# Redesigning a nanobody against Sigma 54 modulation factor

The target is Sigma 54 modulation factor: MQIEITGNVEITEGMVSFISHKMSKLERLHPSANYARVSVKVENDHQEVMAFIFDTSGKEVIAKAKGSDAYEATDRMVDVAARQLAKCGGKKGKGKGKVKIDFGE

The starting nanobody, numbered sequentially along its chain: QVQLVESGGGLVQPGGSLRLSCAASGFTFSNYDMNWYRQVPGQGLEWVTSITTKGNTYYADSVKGRFTVSRDNPKSTVSLQMNSLKPEDTGVYYCMALDAINLEDYHWGQGTQVTVSS

Predicted complex (target, then binder):
Amino acid sequence: MQIEITGNVEITEGMVSFISHKMSKLERLHPSANYARVSVKVENDHQEVMAFIFDTSGKEVIAKAKGSDAYEATDRMVDVAARQLAKCGGKKGKGKGKVKIDFGE
Amino acid sequence: QVQLVESGGGLVQPGGSLRLSCAASGFTFSNYDMNWYRQVPGQGLEWVTSITTKGNTYYADSVKGRFTVSRDNPKSTVSLQMNSLKPEDTGVYYCMALDAINLEDYHWGQGTQVTVSS
């Protein structure tokens, strides 16, 4: 899985390596998840990690979690993403055309 | 008001080329990743390609080497050059703008039809 990481703080090489390693688990279980955009946000007293996963099977997945640091937040976010992909990862977008409804219909 | 308008779709023979364009307004274009999706009649939406705010590009395996995405921030446009088109590339192509920091803030275009047929 190709991964692009952004944030409201400097993204260190250690964070890139950790996030990439955790996200590789998702790709192994869900090969249609080709690309992810990850955002790391530091707020006053917590950290938030979000991922938008680009899945070629026709399902958008947005996963978000909070933690006391970016590493904890990443672990929690990956767990959210895995559950979301499992709900539809084995079902390549059921009802033809119906996935489009999420786009403002 | 946010608006994304795709253009450049049409009918083309297998092996042909098309260039799609998406004109954006109503948001700070340079802060958004730009994405192309396509939908085949009777099937789900498929991610095709993305170009980030920094110009990094990513492609679905089915289009690598045939499609090229580009962006022009001063003109607030993203383009998709599609070469060596196949019948399986037929569908409605949508551009999508994703805020690179707030991934819950994203917007869809209305789509442009691409038909690859003899």
């Amino acid at each position: 899985m190709q991964i692009e990481i952004t944030g409201n703080v400097e993204i260190t090489e250690g964070m890139v390596s950790f996030i990439s390693h955790k996200m590789s688990k998702l790709e192994r279980l869900h090969p249609s998840a080709n690309y992810a955009r990850v955002s790391v946000k530091v707020e006053n007293d917590h950290q938030e990690v979000m991922a938008f996963i680009f899945d070629t099977s026709g399902k958008e997945v947005i996963a978000k979690a909070k933690g006391s640091d970016a590493y904890e937040a990443t672990d929690r976010m990956v767990d959210v993403a895995a559950r979301q992909l499992a709900k539809c990862g084995g079902k390549k977008g059921k009802g033809k055309g119906k996935v489009k409804i999420d786009f403002g219909e | 008001q946010v608006q994304l308008v795709e253009s450049g779709g049409g009918l083309v023979q297998p092996g042909g080329s098309l260039r799609l364009s998406c004109a954006a307004s109503g948001f700070t274009f340079s802060n958004y990743d730009m994405n192309w999706y396509r939908q085949v009649p009777g099937q789900g939406l498929e991610w095709v390609t993305s170009i980030t705010t920094k110009g990094n590009t990513y492609y679905a395996d089915s289009v690598k080497g045939r499609f090229t995405v580009s962006r022009d921030n001063p003109k607030s446009t993203v383009s998709l050059q599609m070469n060596s088109l196949k019948p399986e590339d037929t569908g409605v192509y949508y551009c999508m703008a994703l805020d690179a920091i707030n991934l819950e803030d994203y917007h869809w275009g209305q789509g442009t039809q691409v038909t690859v047929s003899s």

Every structure and binding verdict here comes from computation, not from experimental measurement.

## Round 1

The nanobody gets tyrosine in place of Ser50, threonine in place of Leu98 and tryptophan in place of Ala100. Ser50 meets target Tyr35, Leu98 lies against target Arg37, Phe52 and Phe54, and Ala100 only grazes the surface. What is the net effect on binding?

Result: A large predicted loss. No reliable pose emerges, so no single substitution can be blamed. The starting design remains the parent, the best so far, on which the next round builds.

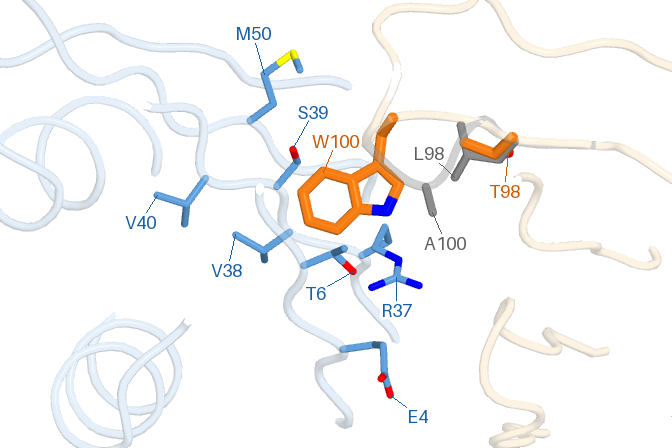
Trp100 and Thr98 overlaid on the parent's pose near target Thr6, Arg37 and Ser39, with old side chains gray, new ones orange and target residues blue. These views use one predicted model apiece and draw its polar contacts as dashes; the discussion ignores those that don't recur across predictions.

## Round 2

Alanine goes in place of Thr52, which touches target Glu4, and aspartate in place of Glu104, which forms a salt bridge with target Lys64. Is this a weaker or stronger partner?

Result: Far weaker, by prediction. Both side chains shorten, but without a trustworthy complex the cause stays open.

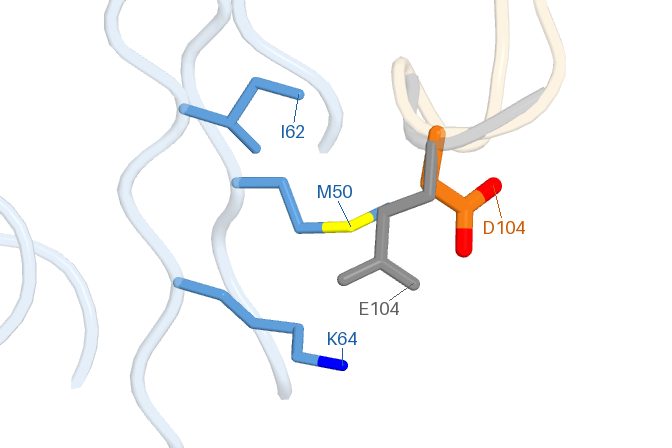
Asp104 overlaid on the parent's pose, beside target Met50, Ile62 and Lys64.

## Round 3

This variant has isoleucine in place of Asp33, aspartate in place of Thr52 and lysine in place of Tyr58. Asp33 pairs with target Arg37, while Thr52 and Tyr58 both contact target Glu4. Does it outperform the parent?

Result: No, it is predicted to underperform badly. Its placement is uncertain, though removing a salt bridge and setting an acid beside target Glu4 could both hurt.

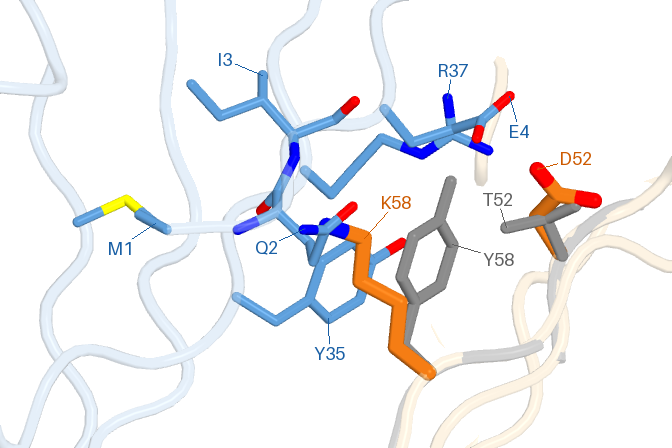
Lys58 and Asp52 overlaid on the parent's pose, near target Gln2, Glu4 and Tyr35.

## Round 4

Glycine goes in place of Ser50 and aspartate in place of Tyr58. Both old residues touch target Tyr35, and Tyr58 also hydrogen-bonds to target Glu4. How does binding change overall?

Result: A large computed loss, with no dependable pose. Repulsion between Asp58 and target Glu4 is one possible cause.

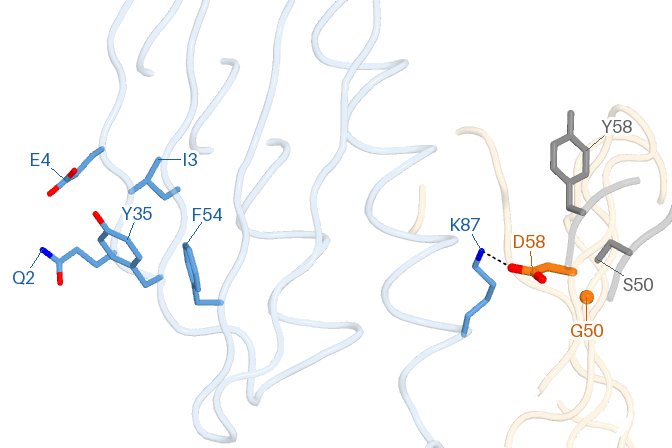
Asp58 and Gly50 with target Glu4, Tyr35 and Phe54.

## Round 5

Phenylalanine goes in place of Ser50, next to target Tyr35, and aspartate in place of Glu104, the partner of target Lys64. Is the variant weaker or stronger?

Result: Stronger, the prediction suggests, and it becomes the parent. Phe50 reaches target Tyr35 and Phe54. Asp104 keeps the salt bridge and touches target Met50, although it nears the like-charged target Glu48. The nanobody shifts, gaining backbone hydrogen bonds from Trp47 to target Gly58 and from Asp61 to target Thr56, while Leu45 loses its bond to target Gly58. Either substitution could drive the gain.

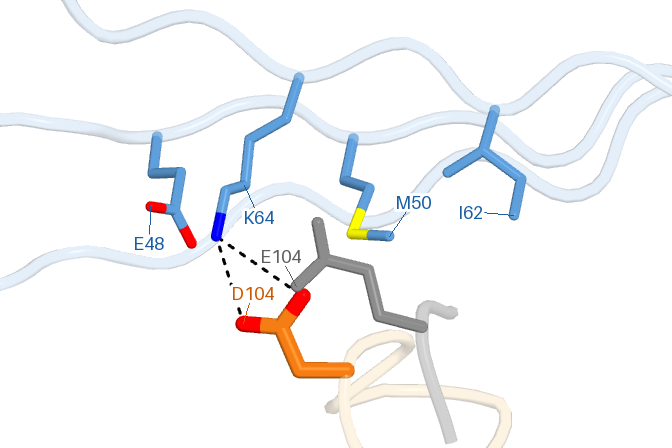
Asp104 among target Glu48, Met50, Ile62 and Lys64.

## Round 6

Next come tyrosine in place of Phe50, which rests on target Tyr35 and Phe54, and tryptophan in place of Tyr58, which rests on target Gln2 and Tyr35. Does this beat the parent?

Result: No, its modelled binding is worse. Tyr50 adds contact with target Phe52, and Trp58 with target Asn34, so the contacts do not explain the decline.

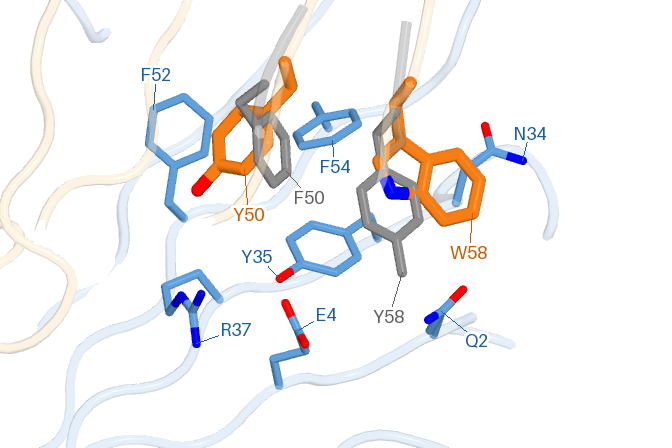
Trp58 and Tyr50 with target Asn34, Tyr35, Phe52 and Phe54.

## Round 7

Serine returns in place of Phe50, which lies on target Tyr35 and Phe54, and aspartate goes in place of Asn102, which hydrogen-bonds to target Lys41. What is the net effect?

Result: A predicted gain, and both substitutions carry forward. Asp102 turns the hydrogen bond into a salt bridge, while Ser50 only brushes the two rings. New hydrogen bonds link Asp33 to target Tyr35 and the Tyr59 backbone to target Asn34. The charge pair plausibly helps, though its effect is not isolated.

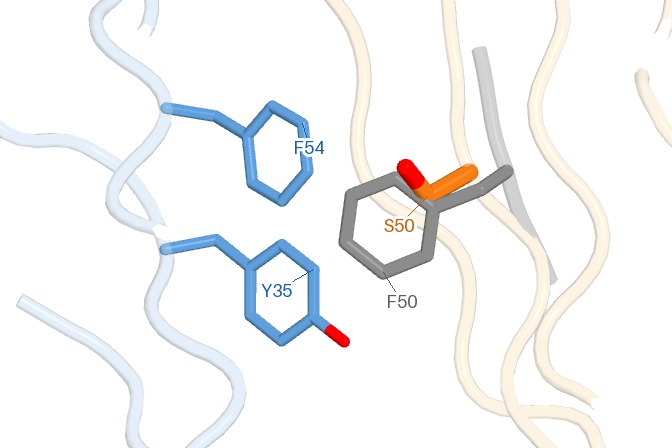
Serine in place of Phe50, beside target Tyr35 and Phe54.

## Round 8

The variant carries isoleucine in place of Thr52, phenylalanine in place of Asp102 and asparagine in place of Asp104. Thr52 touches target Glu4 and Tyr35, and the aspartates pair with target Lys41 and Lys64. Is it a weaker or stronger partner?

Result: Much weaker, as computed. The pose shifts, with Ile52 keeping the same neighbors, Phe102 leaning on target Asn8 and Lys41, and Asn104 making little contact. Losing both salt bridges is the likely cost.

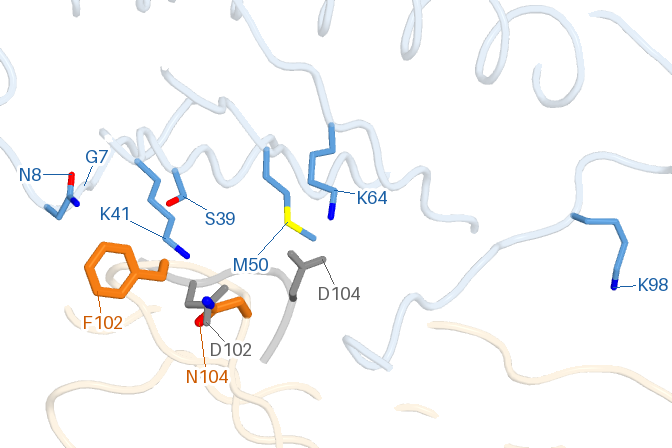
Phe102 and Asn104 with target Asn8, Lys41 and Lys64.

## Round 9

Phenylalanine goes in place of Tyr58, which hydrogen-bonds to target Glu4, and arginine in place of Leu103, which nestles among target Arg37, Ser39, Met50, Ala51 and Phe52. Does this outperform the parent?

Result: No, predicted binding falls sharply, and no convincing pose is found. Arginine probably suits this partly nonpolar patch poorly, especially with target Arg37 already there.

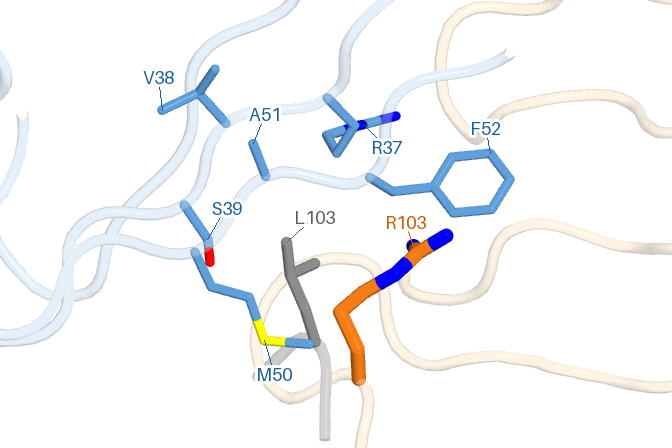
Arg103 with target Arg37, Met50 and Phe52.

## Round 10

Here we have threonine in place of Ser50, glutamate in place of Tyr59 and phenylalanine in place of Leu103. Ser50 skims target Tyr35, the Tyr59 backbone bonds to target Asn34, and Leu103 occupies the patch around target Met50. What happens to binding overall?

Result: A large modelled loss. Thr50 meets target Tyr35 and Phe103 stays on the patch, but the nanobody moves, losing backbone bonds to target Asn34 and Gly58. That displacement may outweigh the added packing.

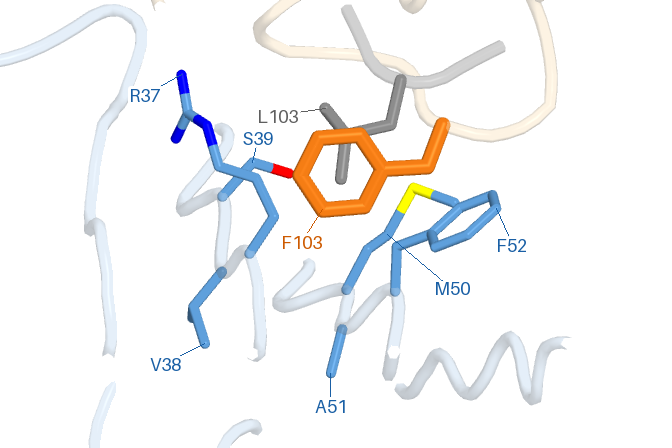
Phe103 with target Arg37, Val38, Met50 and Phe52.

## Round 11

Glutamate goes in place of Tyr58, a neighbor of target Gln2, Glu4 and Tyr35, and arginine in place of Leu98, which sits on target Phe52. Is this partner weaker or stronger?

Result: Far weaker in the prediction, with no settled pose. As in round 4, an acid near target Glu4 may be repelled, and Arg98 brings charge to a nonpolar contact.

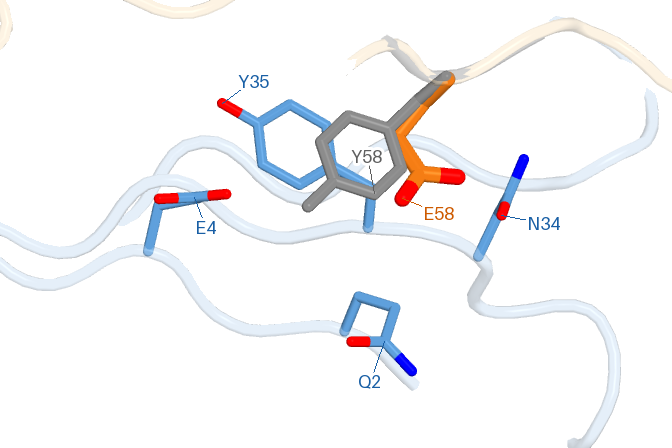
Glu58 overlaid on the parent's pose, near target Gln2, Glu4 and Tyr35.

## Round 12

Tyrosine goes in place of Asp33, which bonds to target Tyr35 and Arg37, and arginine in place of Tyr58, which contacts target Gln2, Glu4 and Tyr35. Does the variant surpass the parent?

Result: No, it is expected to bind far worse. The structure is unreliable, but like round 3, this removes the acid that pairs with target Arg37, which may matter.

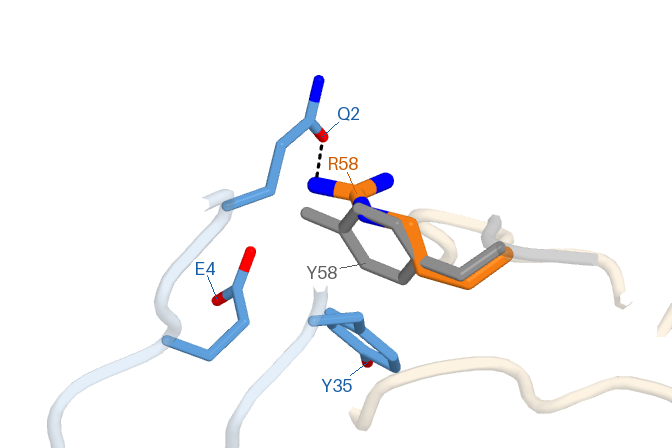
Arg58 with target Gln2, Glu4 and Tyr35.

## Round 13

Glutamate goes in place of Thr53, which hardly reaches target Arg37, and methionine in place of Asp102, the partner of target Lys41. What is the net effect on binding?

Result: A large predicted loss. Glu53 gains a salt bridge to target Arg37, but Met102 touches target Lys41 without a charge to offer, and Ile101 slips off target Gly7 and Asn8. A new salt bridge elsewhere apparently fails to compensate.

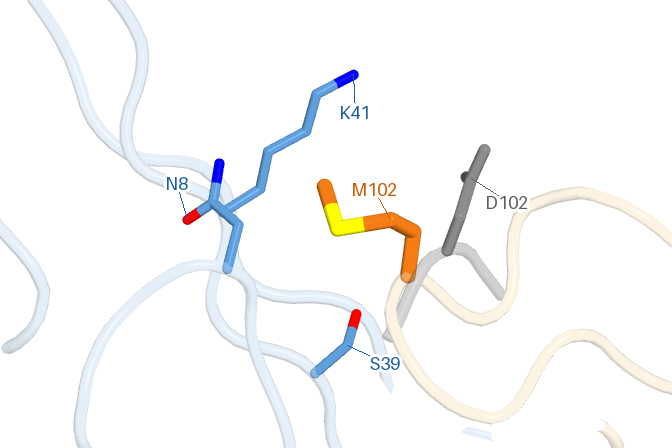
Met102 with target Asn8, Ser39 and Lys41.

## Round 14

This round puts glycine in place of Ser50, histidine in place of Tyr58 and arginine in place of Tyr106. Ser50 makes little contact, Tyr58 meets target Gln2, Glu4 and Tyr35, and Tyr106 lies on target Phe52 and Val99. Is the variant weaker or stronger?

Result: Stronger, as modelled, and it becomes the parent. His58 lies against target Tyr35 and Phe54, Arg106 stays on target Phe52, and Gly50 has no lasting contact. Asn35, Thr53 and Lys54 pick up target Phe54, Arg37 and Glu4, respectively, though Leu103 leaves target Phe52. Smaller residues at 50 and 58 may let the surfaces settle together, but no substitution can claim the credit alone.

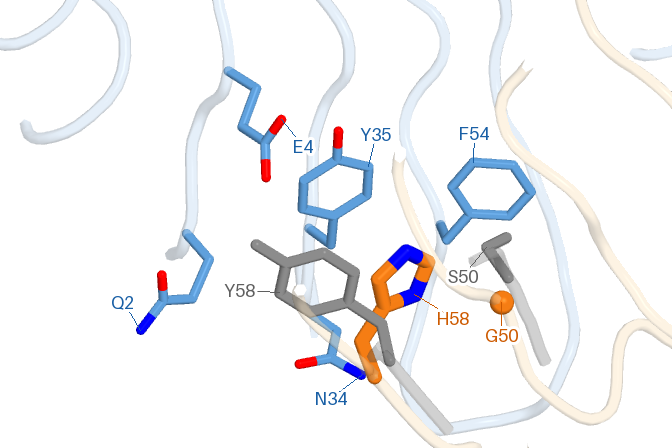
His58 and Gly50 with target Glu4, Tyr35 and Phe54.

## Round 15

Methionine goes in place of Ile101, which touches target Gly7 and Asn8 and bonds through its backbone to target Ser39. Asparagine goes in place of Asp102, which pairs with target Lys41. Does this outperform the parent?

Result: No, it is predicted to underperform. Met101 spreads onto target Thr6 and Lys41, but Asn102 scarcely reaches that lysine, and His58 leaves target Phe54. The missing salt bridge is again a suspect.

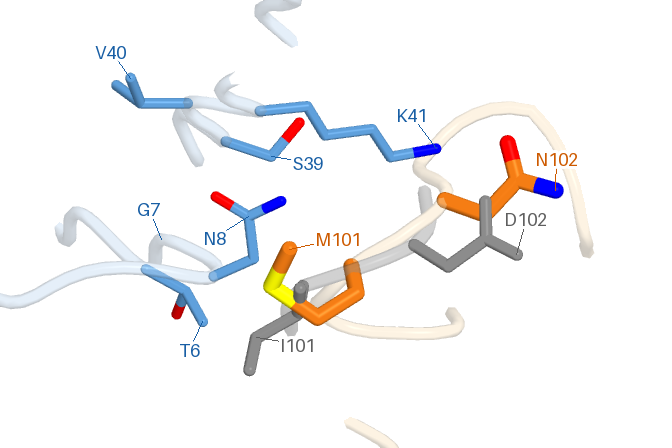
Met101 and Asn102 with target Thr6, Gly7, Asn8 and Lys41.

## Round 16

Leucine goes in place of both His58, which touches target Tyr35 and Phe54, and Arg106, which touches target Phe52. How does binding fare on balance?

Result: A computed loss. Leu106 still meets target Phe52, but Leu58 holds only target Tyr35, and Ile101 loses target Asn8. Leucine may fit these aromatic neighbors less well than histidine's flat ring.

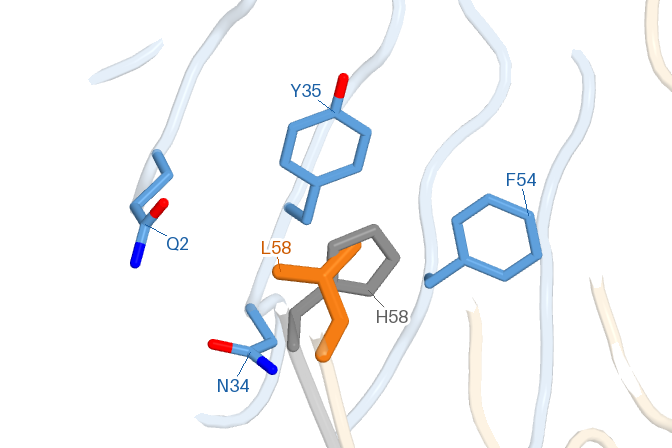
Leu58 with target Asn34, Tyr35 and Phe54.

## Round 17

Asparagine goes in place of Tyr59 and valine in place of Ile101. The old residues make backbone hydrogen bonds to target Asn34 and Ser39, respectively. Is this a weaker or stronger partner?

Result: Apparently neither, as predicted binding is about the same, and the parent stays. Both bonds survive, and Val101 still covers target Gly7 and Asn8. These swaps are probably tolerated because the backbone does much of the work.

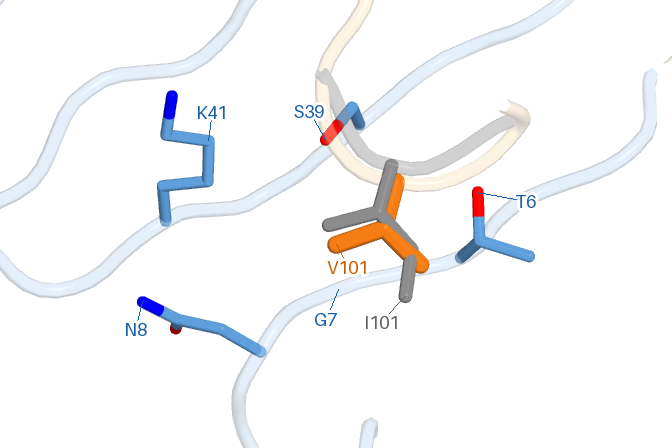
Val101 with target Gly7, Asn8 and Ser39.

## Round 18

Tryptophan goes in place of His58, beside target Tyr35 and Phe54, and valine in place of Asp104, which touches target Met50 and pairs with target Lys64. Does the variant beat the parent?

Result: No, its computed binding is far worse. Trp58 keeps only target Tyr35, and Val104 only target Met50. The lost ring contact and the lost salt bridge could both contribute.

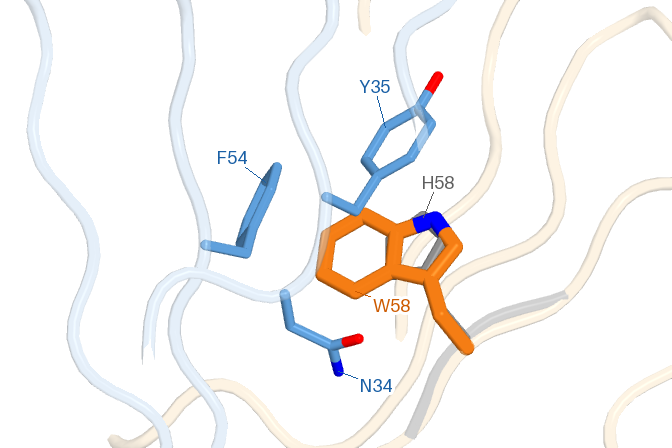
Trp58 with target Asn34, Tyr35 and Phe54.

## Round 19

Threonine goes in place of Leu98, which rests on target Phe52, and histidine in place of Asp102, which pairs with target Lys41. What is the net effect?

Result: A large predicted loss. Thr98 still touches target Phe52, and Arg106 gains a salt bridge to target Glu60, but His102 only grazes the lysine. The broken charge pair is a likely cause, perhaps compounded by the more polar Thr98.

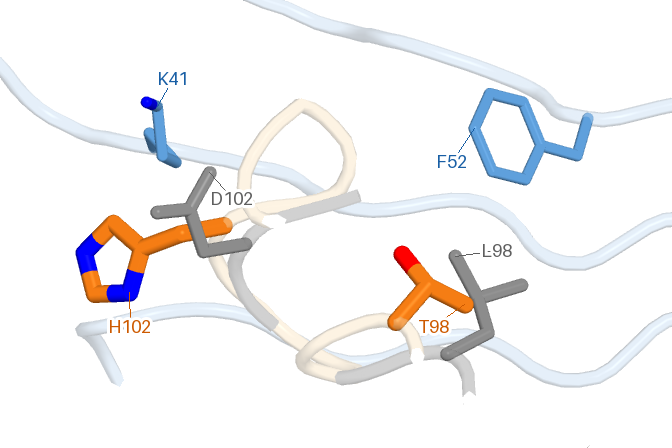
Thr98 and His102 with target Lys41 and Phe52.

## What this target wants

The best design comes from round 14: QVQLVESGGGLVQPGGSLRLSCAASGFTFSNYDMNWYRQVPGQGLEWVTGITTKGNTHYADSVKGRFTVSRDNPKSTVSLQMNSLKPEDTGVYYCMALDAIDLDDRHWGQGTQVTVSS

It differs from the start by Gly50, His58, Asp102, Asp104 and Arg106, and is predicted to bind far better, with a confidently modelled interface.

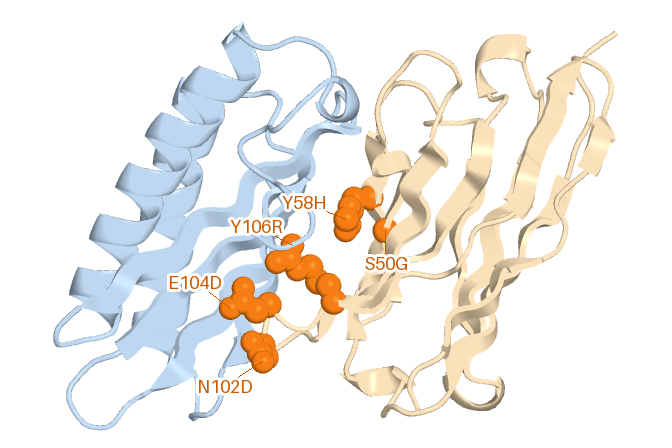
The final complex, with the target pale blue, the nanobody pale orange and side chains that differ from the start as orange spheres.

The predictions favor acids facing the target's positive residues: nanobody Asp33 with target Arg37, Asp102 with target Lys41, and Asp104 with target Lys64. Every variant that removes one of these charges fares worse, although each also carries other substitutions.

They also favor keeping leucine at nanobody positions 98 and 103, against target Phe52 and Met50. Near target Tyr35 and Phe54, the best combination is a compact His58 with Gly50, accompanied by Arg106 on target Phe52. Backbone hydrogen bonds from nanobody Trp47, Tyr59, Asp61, Ala100 and Ile101 support the fit, and asparagine at 59 with valine at 101 is tolerated.

Beyond losing the three acids, the predictions discourage a charged residue or tryptophan at nanobody position 58, threonine or arginine at 98, and arginine or phenylalanine at 103. They favor matched charges and well-fitting side chains over extra bulk.